Fitting a nanobody to a DUF4258 domain-containing protein

The site on this DUF4258 domain-containing protein poses a problem of mixed chemistry. Its strands expose aliphatic and aromatic side chains, while charged and polar groups lie among them and in the neighbouring loops and helix. A binder has to cover the greasy surface without stranding polar groups that would otherwise be satisfied by water.

Target sequence: MKVGDVVSEALDFGVDWEEAERMDQTQRGVIFSKSKGLFHVLWFDTQESSSRTDYWARSKSVRVINENR

Starting nanobody: QVQLQESGGGLVQAGGSLRLSCTYSGQTSNLKILGWFRQAPGKERETVATINTYNGRTQYADAVKGRFTISRDNAKDTVYLEMNSLKPEDTAVYYCASVTLLSSSSADINWGQGTQVTVSS

The predicted pose of the binder on its target:
Amino acid sequence: MKVGDVVSEALDFGVDWEEAERMDQTQRGVIFSKSKGLFHVLWFDTQESSSRTDYWARSKSVRVINENR
Amino acid sequence: QVQLQESGGGLVQAGGSLRLSCTYSGQTSNLKILGWFRQAPGKERETVATINTYNGRTQYADAVKGRFTISRDNAKDTVYLEMNSLKPEDTAVYYCASVTLLSSSSADINWGQGTQVTVSS
């Protein structure tokens, strides 16, 4: 997961992303930056940013959704 | 496929202003997001500003809030970044990008070639 990746996350952390997607309970954002194990995400729908951990990035609750070489 | 071309970069003194332009073309009917990103030497790429093509909502990185303005001219297929009160820290290559959300599980992102902005003290 890197800067410029587009992500979709379940609104309830810990919920399987596929389940959240079926329920239309996801949000999308772009990775701004990363430092010291934190990912800084800009959320498109809320127009706010937040920090996410490496644990979140590896979780079942989030997915990279862009083809990004 | 969406094609993007930036222009308007250059050398400017601190406190100055600059306007970047980005024209986009191709399969543009599916665009969700247009935005500006930047990458400075020795740093990772970061998002500067985005605009939602459906509702016009904008978002800015904290470092540029109040100084930069993103806008769009739908008739000219152009997105702008108006940069005011420029600082040396704003020195970077600026990239225009488009995001197409194909579904809740798939997106496509396209990048322009970049335009250099250099802010001297």
């Amino acid at each position: 997961m890197k800067v410029g990746d587009v992500v979709s996350e379940a609104l309830d952390f810990g919920v399987d992303w596929e389940e959240a997607e079926r329920m239309d309970q996801t949000q999308r954002g772009v990775i701004f930056s990363k430092s010291k194990g934190l990912f800084h995400v800009l959320w498109f729908d809320t127009q706010e940013s937040s920090s996410r951990t490496d644990y979140w990035a590896r979780s079942k609750s989030v997915r990279v959704i862009n083809e990004n070489r | 496929q969406v094609q993007l071309q930036e222009s308007g970069g250059g050398l400017v003194q601190a406190g100055g202003s600059l306007r970047l332009s980005c024209t986009y073309s191709g399969q543009t009917s599916n665009l969700k997001i247009l935005g500006w990103f930047r990458q400075a030497p020795g740093k990772e790429r970061e998002t500067v500003a985005t605009i939602n093509t459906y509702n016009g909502r904008t978002q800015y990185a904290d470092a540029v809030k109040g100084r930069f303005t993103i806008s769009r001219d739908n008739a000219k297929d152009t997105v702008y970044l108006e940069m005011n009160s420029l600082k040396p820290e704003d020195t970077a290559v600026y990239y225009c990008a488009s995001v197409t959300l194909l579904s809740s599980s798939s997106a496509d992102i396209n990048w322009g070639q970049g335009t250099q902005v250099t802010v001297s003290s």

All structures and binding effects here are inferred by computation, and none is an experimental observation. Numbering runs sequentially along each chain and follows no antibody scheme. Substitutions are always in the binder. Each variant is built on and compared with the reference, the best design so far, which begins as the starting nanobody.

Problem: Could Ile33Asn/Ser104Asn cost the binder some of its grip on the target?

Solution: Yes, the predicted grip loosens. In the reference, Ile33 in CDR1 rests against target Phe44, and Ser104 in CDR3 hydrogen-bonds to target Glu21. The variant cannot be placed reliably, so its contacts are unknown. A polar amide may be a poor partner for the phenyl ring, but either substitution could be responsible.

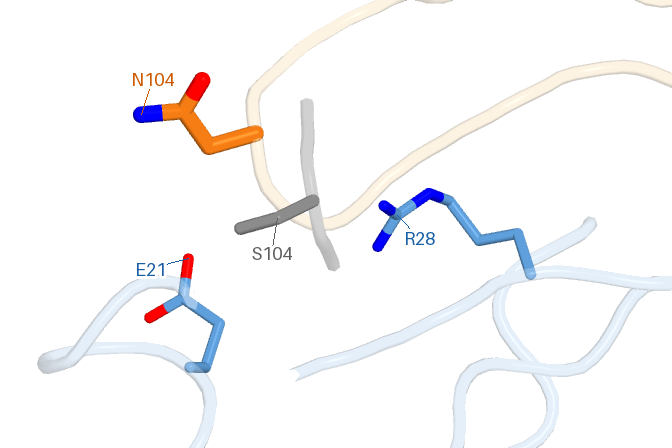
Ser104Asn near target Glu21 and Arg28, with the variant laid onto the reference pose (old side chain gray, new orange, target residues blue). Throughout, dashed lines are the polar contacts of just the one model drawn; the text counts only contacts that most of the models share.

Problem: Compare the Ser104Pro/Ala107Val variant with the reference: which binds more tightly?

Solution: The reference does, by prediction, and the variant's position is uncertain. Proline lacks the hydroxyl that bonds to target Glu21. Ala107, also in CDR3, nestles against target Val6, Ile65 and Asn66 while its backbone pairs with target Ile65 and Glu67. A branched valine might crowd that close approach.

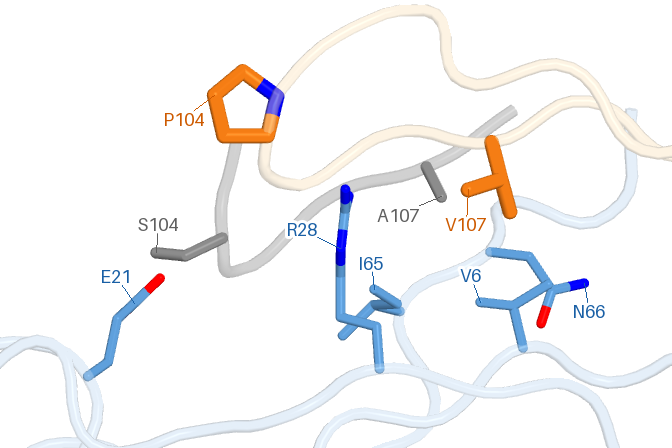
Ser104Pro/Ala107Val with target Val6, Glu21, Arg28, Ile65 and Asn66.

Problem: Does Ile33Phe/Asp108Thr bring about stronger binding than that of the reference?

Solution: Yes, stronger binding is predicted, and this variant becomes the reference. Ile33 reached only target Phe44, whereas Phe33 also covers Val30 and Leu42. In CDR3, Asp108 had no lasting partner and Thr108 merely brushes target Asn68. Binder Lys32 also meets target Phe44, and binder Ser106 bonds to target Glu67. Burying more hydrophobic surface is a plausible cause, although removing the charge at 108 may contribute.

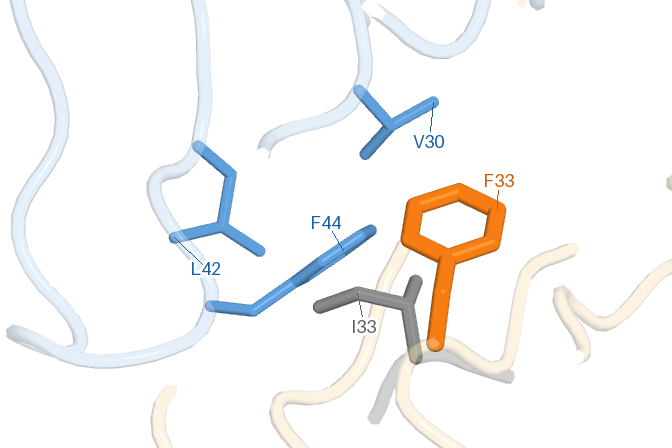
Ile33Phe with target Val30, Leu42 and Phe44, the old binder laid onto the new pose.

Problem: Could Asn52Thr/Ala107His weaken the binder's hold?

Solution: Yes, the predicted hold is far weaker, and no dependable complex emerges. Asn52 in CDR2 had lain against target Gln47. Histidine is much larger than Ala107 and may prevent the backbone pairing with target Ile65 and Glu67. That would fit the valine result, though neither substitution at 107 is tested alone.

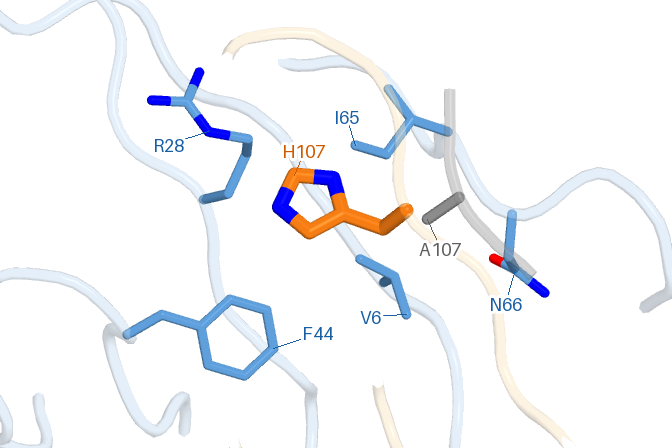
Ala107His laid onto the reference pose, with target Val6, Arg28, Phe44, Ile65 and Asn66.

Problem: Which binds more tightly, the Leu101Tyr/Leu102Met variant or the reference?

Solution: The reference is predicted to. In CDR3, Tyr101 keeps leucine's contacts with target Arg28 and Phe44 and adds a hydrogen bond to Asp45, while Met102 gives up a faint touch on Glu67. Despite some new contacts elsewhere, binder Ser104, Ser105 and Ser106 lose target Glu21, Trp17 and Glu67, respectively. The local gain seems to come at the expense of the rest of the loop.

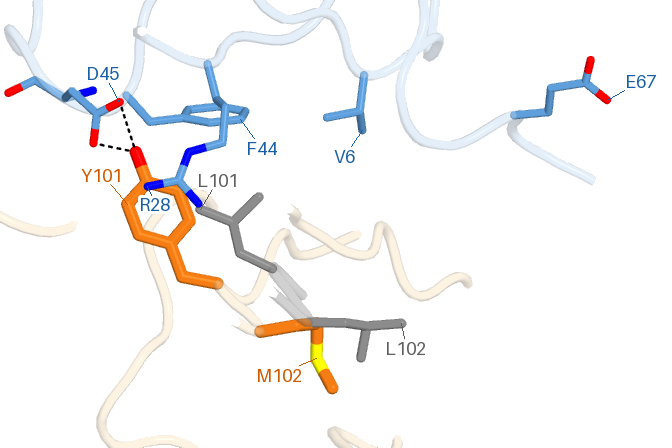
Leu101Tyr/Leu102Met with target Val6, Arg28, Phe44, Asp45 and Glu67.

Problem: Does Phe33Tyr/Leu101Phe strengthen binding?

Solution: No, predicted binding weakens greatly, and the variant has no trustworthy placement. Tyrosine would bring a hydroxyl toward target Val30, Leu42 and Phe44, whose side chains cannot hydrogen-bond to it. A ring replacing Leu101 beside target Arg28 and Phe44 might also disturb CDR3. The two effects cannot be separated.

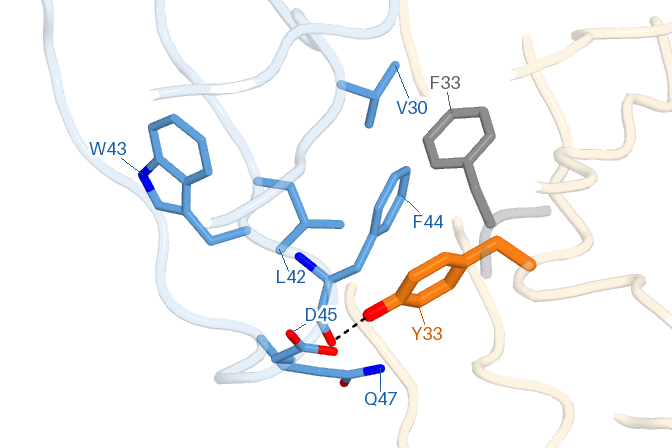
Phe33Tyr with target Val30, Leu42, Trp43, Phe44, Asp45 and Gln47.

Problem: Could Ser106Arg/Ile109Ser cost the binder some grip?

Solution: No, the computed grip tightens, and this variant becomes the reference. In CDR3, Arg106 turns serine's hydrogen bond with target Glu67 into a salt bridge. Ser109 trades isoleucine's packing against target Gly4 and Asn66 for a hydrogen bond to Asn66, keeping the backbone bond to Asn68. The backbone of binder Ser104 also bonds to target Ser8. Both new side chains appear suited to the target's polar C-terminal stretch.

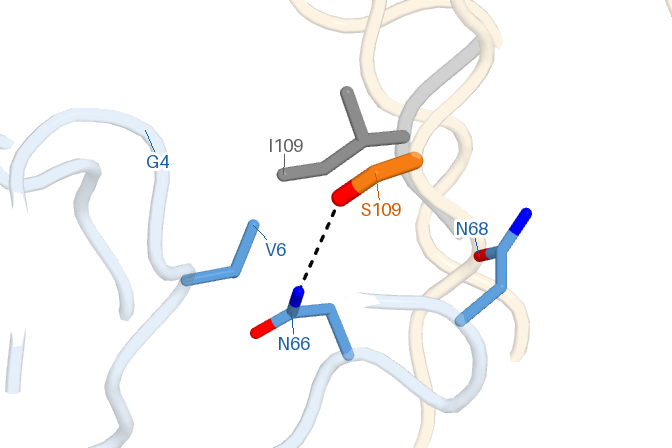
Ile109Ser with target Gly4, Val6, Asn66 and Asn68.

Problem: Compare the Thr50Met variant with the reference: which binds more tightly?

Solution: The Thr50Met variant, by prediction, and it becomes the reference. Thr50 in CDR2 touched target Phe32, and the longer methionine reaches Val30 as well. Framework Phe37 gains contact with target Gly4, while binder Asn52 eases away from target Gln47. This lone substitution earns the credit, probably because a flexible nonpolar chain fills space over the hydrophobic strand.

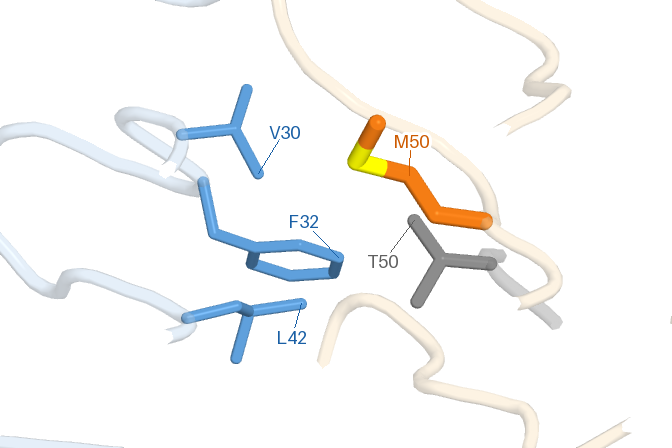
Thr50Met with target Val30, Phe32 and Leu42.

Problem: Does Asn55Lys/Ser103Asp bring about stronger binding?

Solution: No, binding is expected to be much weaker. In CDR2, Lys55 loses asparagine's hydrogen bond to target Gln47 and finds no steady partner. Ser103 in CDR3 only grazed target Arg28 and Ile65; Asp103 bonds to Arg28 through its backbone. Neither new charge forms a salt bridge, and the bridge from binder Arg106 to target Glu67 disappears, which may account for part of the loss.

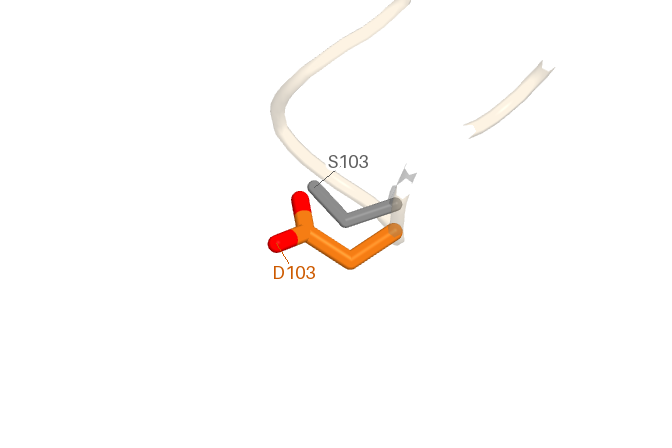
Ser103Asp, with no target residue near enough to be drawn.

Problem: Could Ser104Thr/Ser105His loosen the binder's grip?

Solution: Yes, the modelled grip loosens sharply. Thr104 exchanges serine's bonds to target Ser8 and Glu21 for a backbone bond to Arg28. His105 lies against target Glu21, whereas Ser105 lay against Trp17. The larger side chains appear to shift the tip of CDR3, and a new salt bridge from framework Glu44 to target Lys34 does not compensate.

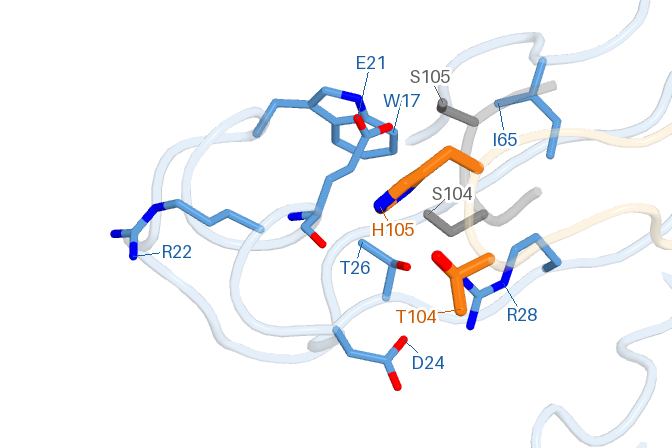
Ser104Thr/Ser105His with target Trp17, Glu21, Asp24 and Arg28.

Problem: Which binds more tightly, the Asn52Tyr/Val99Phe variant or the reference?

Solution: The prediction favors the reference. Asn52 skimmed target Gln47, and Tyr52 does no more than skim Leu42 and Thr53. Phe99 in CDR3 adds target Val30 to valine's contacts with Val6 and Phe44. However, binder Met50 shifts from target Val30 to Leu42, and binder Ser104 loses target Ser8 and Glu21. The added bulk may displace neighbours that already fit.

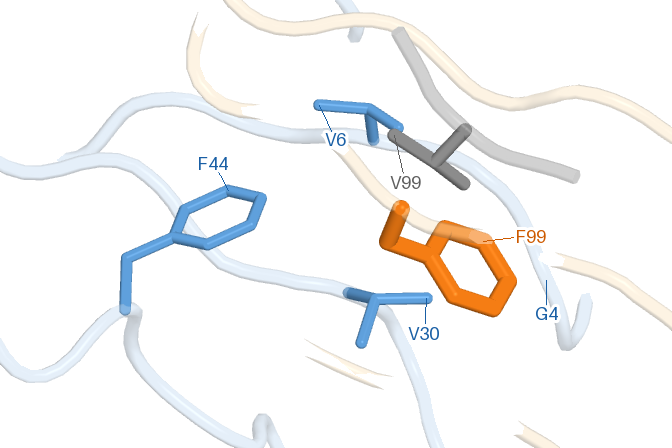
Val99Phe with target Gly4, Val6, Val30 and Phe44.

Problem: Does Gln59Lys/Ser105Tyr give stronger binding than the reference has?

Solution: No, predicted binding falls steeply. Lys59 in CDR2 covers target Phe32 and Leu42 as glutamine did. Tyr105 leaves target Trp17 to hydrogen-bond with Asp24, while binder Ser104 loses target Ser8 and Glu21, and binder Val99 moves from target Val6 to Val30. This suggests limited room at 105, although the new charge at 59 could also matter.

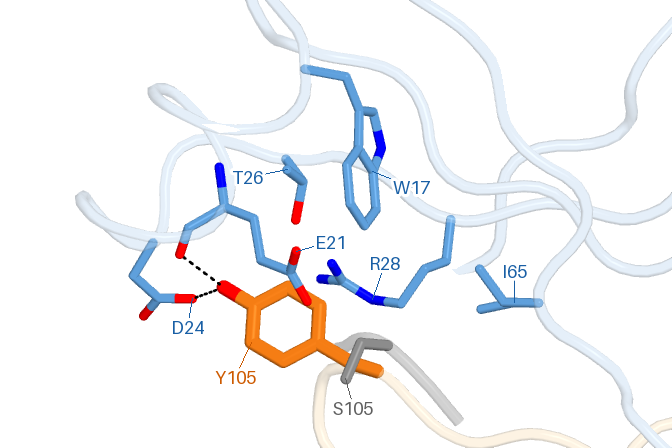
Ser105Tyr with target Trp17, Glu21, Asp24 and Arg28.

Problem: Could Asn55Thr/Ser104Lys cost the binder some of its hold?

Solution: No, the predicted hold stays about as before, and the reference is kept. Thr55 reduces the hydrogen bond with target Gln47 to a light touch. Lys104 gives up target Ser8 and Glu21, but forms a salt bridge with Asp24 and a backbone bond to Arg28. The new bonds may offset the losses, so serine is not the only workable residue at 104.

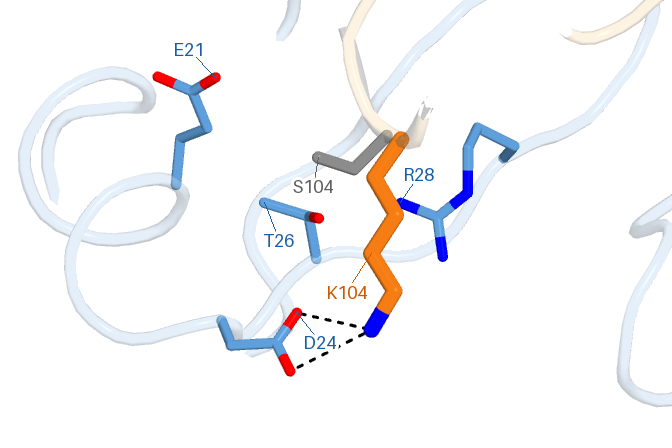
Ser104Lys with target Glu21, Asp24, Thr26 and Arg28.

Problem: Compare the Ser104Asp/Ser105Ile variant with the reference: which binds more tightly?

Solution: The reference does, by a wide predicted margin. Asp104 loses target Ser8 and Glu21 and bridges to Arg28, but sits near Asp24, where like charges should repel. Ile105 moves from target Trp17 to Glu21, and binder Ser109 loses its bond to target Asn66. Once again, a larger residue at 105 accompanies a large loss.

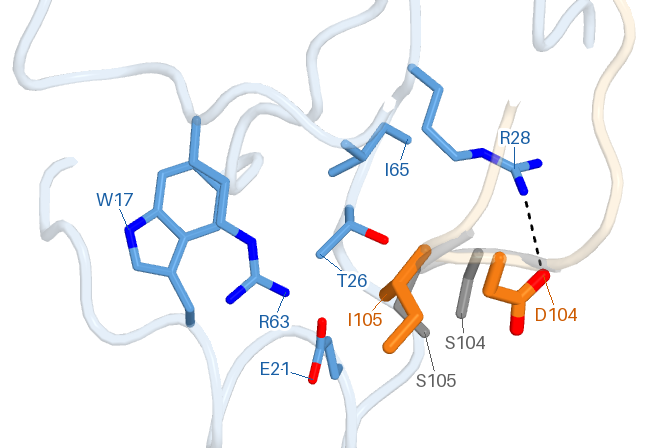
Ser104Asp/Ser105Ile with target Trp17, Glu21, Thr26, Arg28, Arg63 and Ile65.

Problem: Does Arg106Trp bring about stronger binding?

Solution: No, computed binding is far weaker. Tryptophan leans on target Ile65 but cannot make arginine's salt bridge to Glu67. Binder Ser104 also loses its bond to target Ser8, and framework Arg45 its bond to target Val3. With only one substitution, the loss traces to position 106, where pairing with the acid seems worth more than nonpolar bulk.

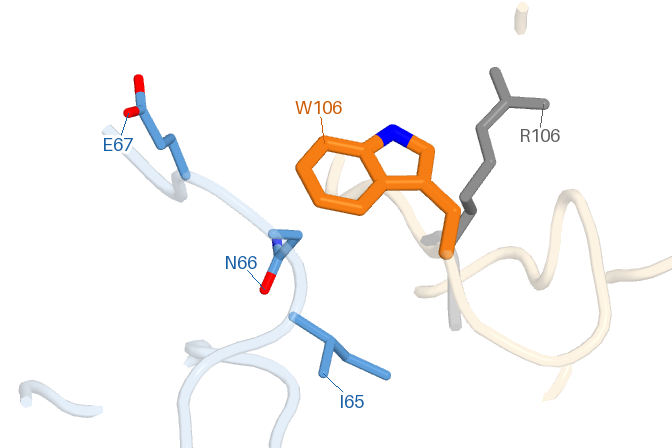
Arg106Trp with target Ile65, Asn66 and Glu67.

Problem: Could Asn52Ile/Leu101Glu cost the binder some grip?

Solution: No, the predicted grip tightens, and this variant becomes the reference. Where Asn52 hardly reached target Gln47, Ile52 settles against Leu42 and Phe44. Glu101 replaces leucine's packing against target Arg28 and Phe44 with a salt bridge to Arg28. Binder Tyr54, Arg57 and Gln59 gain contacts with target Asp45, Glu48 and His40, respectively, although binder Ala107 leaves target Val6. Each substitution matches its partner's chemistry, but their shares of the gain are unknown.

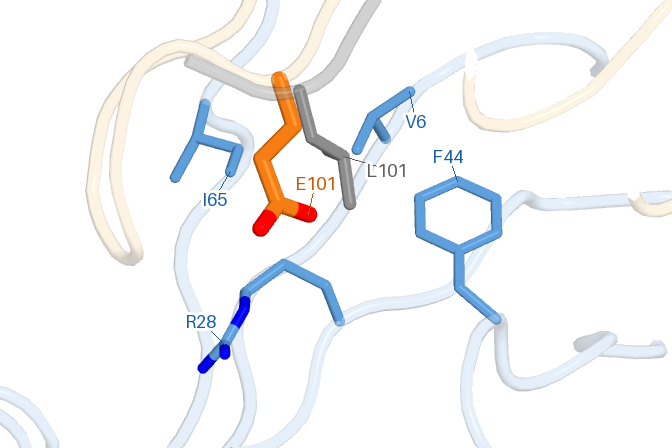
Leu101Glu with target Val6, Arg28, Phe44 and Ile65.

This last variant is the best overall, carrying Ile33Phe/Thr50Met/Asn52Ile/Leu101Glu/Ser106Arg/Asp108Thr/Ile109Ser. It is predicted to bind far better than the starting nanobody, and its interface is modelled with confidence.

Final nanobody: QVQLQESGGGLVQAGGSLRLSCTYSGQTSNLKFLGWFRQAPGKERETVAMIITYNGRTQYADAVKGRFTISRDNAKDTVYLEMNSLKPEDTAVYYCASVTELSSSRATSNWGQGTQVTVSS

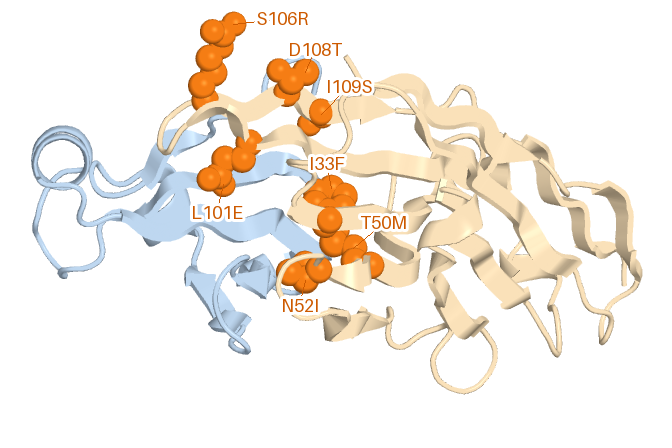
The whole final complex, with the target pale blue, the binder pale orange and side chains that differ from the start as orange spheres.

For this target, the predictions favor nonpolar side chains over the hydrophobic strands: binder Phe33, Met50 and Ile52 together cover target Val30, Phe32, Leu42 and Phe44. Around that patch they favor complementary charges, with binder Glu101 facing target Arg28 and binder Arg106 facing target Glu67. Only positions 50 and 106 are tested singly, so the other preferences are less certain.

The predictions also favor small residues along CDR3. Binder Ala107 and Ser109 bond to the target's stretch from Ile65 to Asn68, Ser105 rests against target Trp17, and Ser104 bonds to target Glu21, though a lysine reaching target Asp24 appears tolerable there. They argue against polar groups at binder position 33, aromatic rings at 99, 101 or 106, larger residues at 105 or 107, and an acid at 104. A new contact is a poor bargain when it unseats the rest of the loop.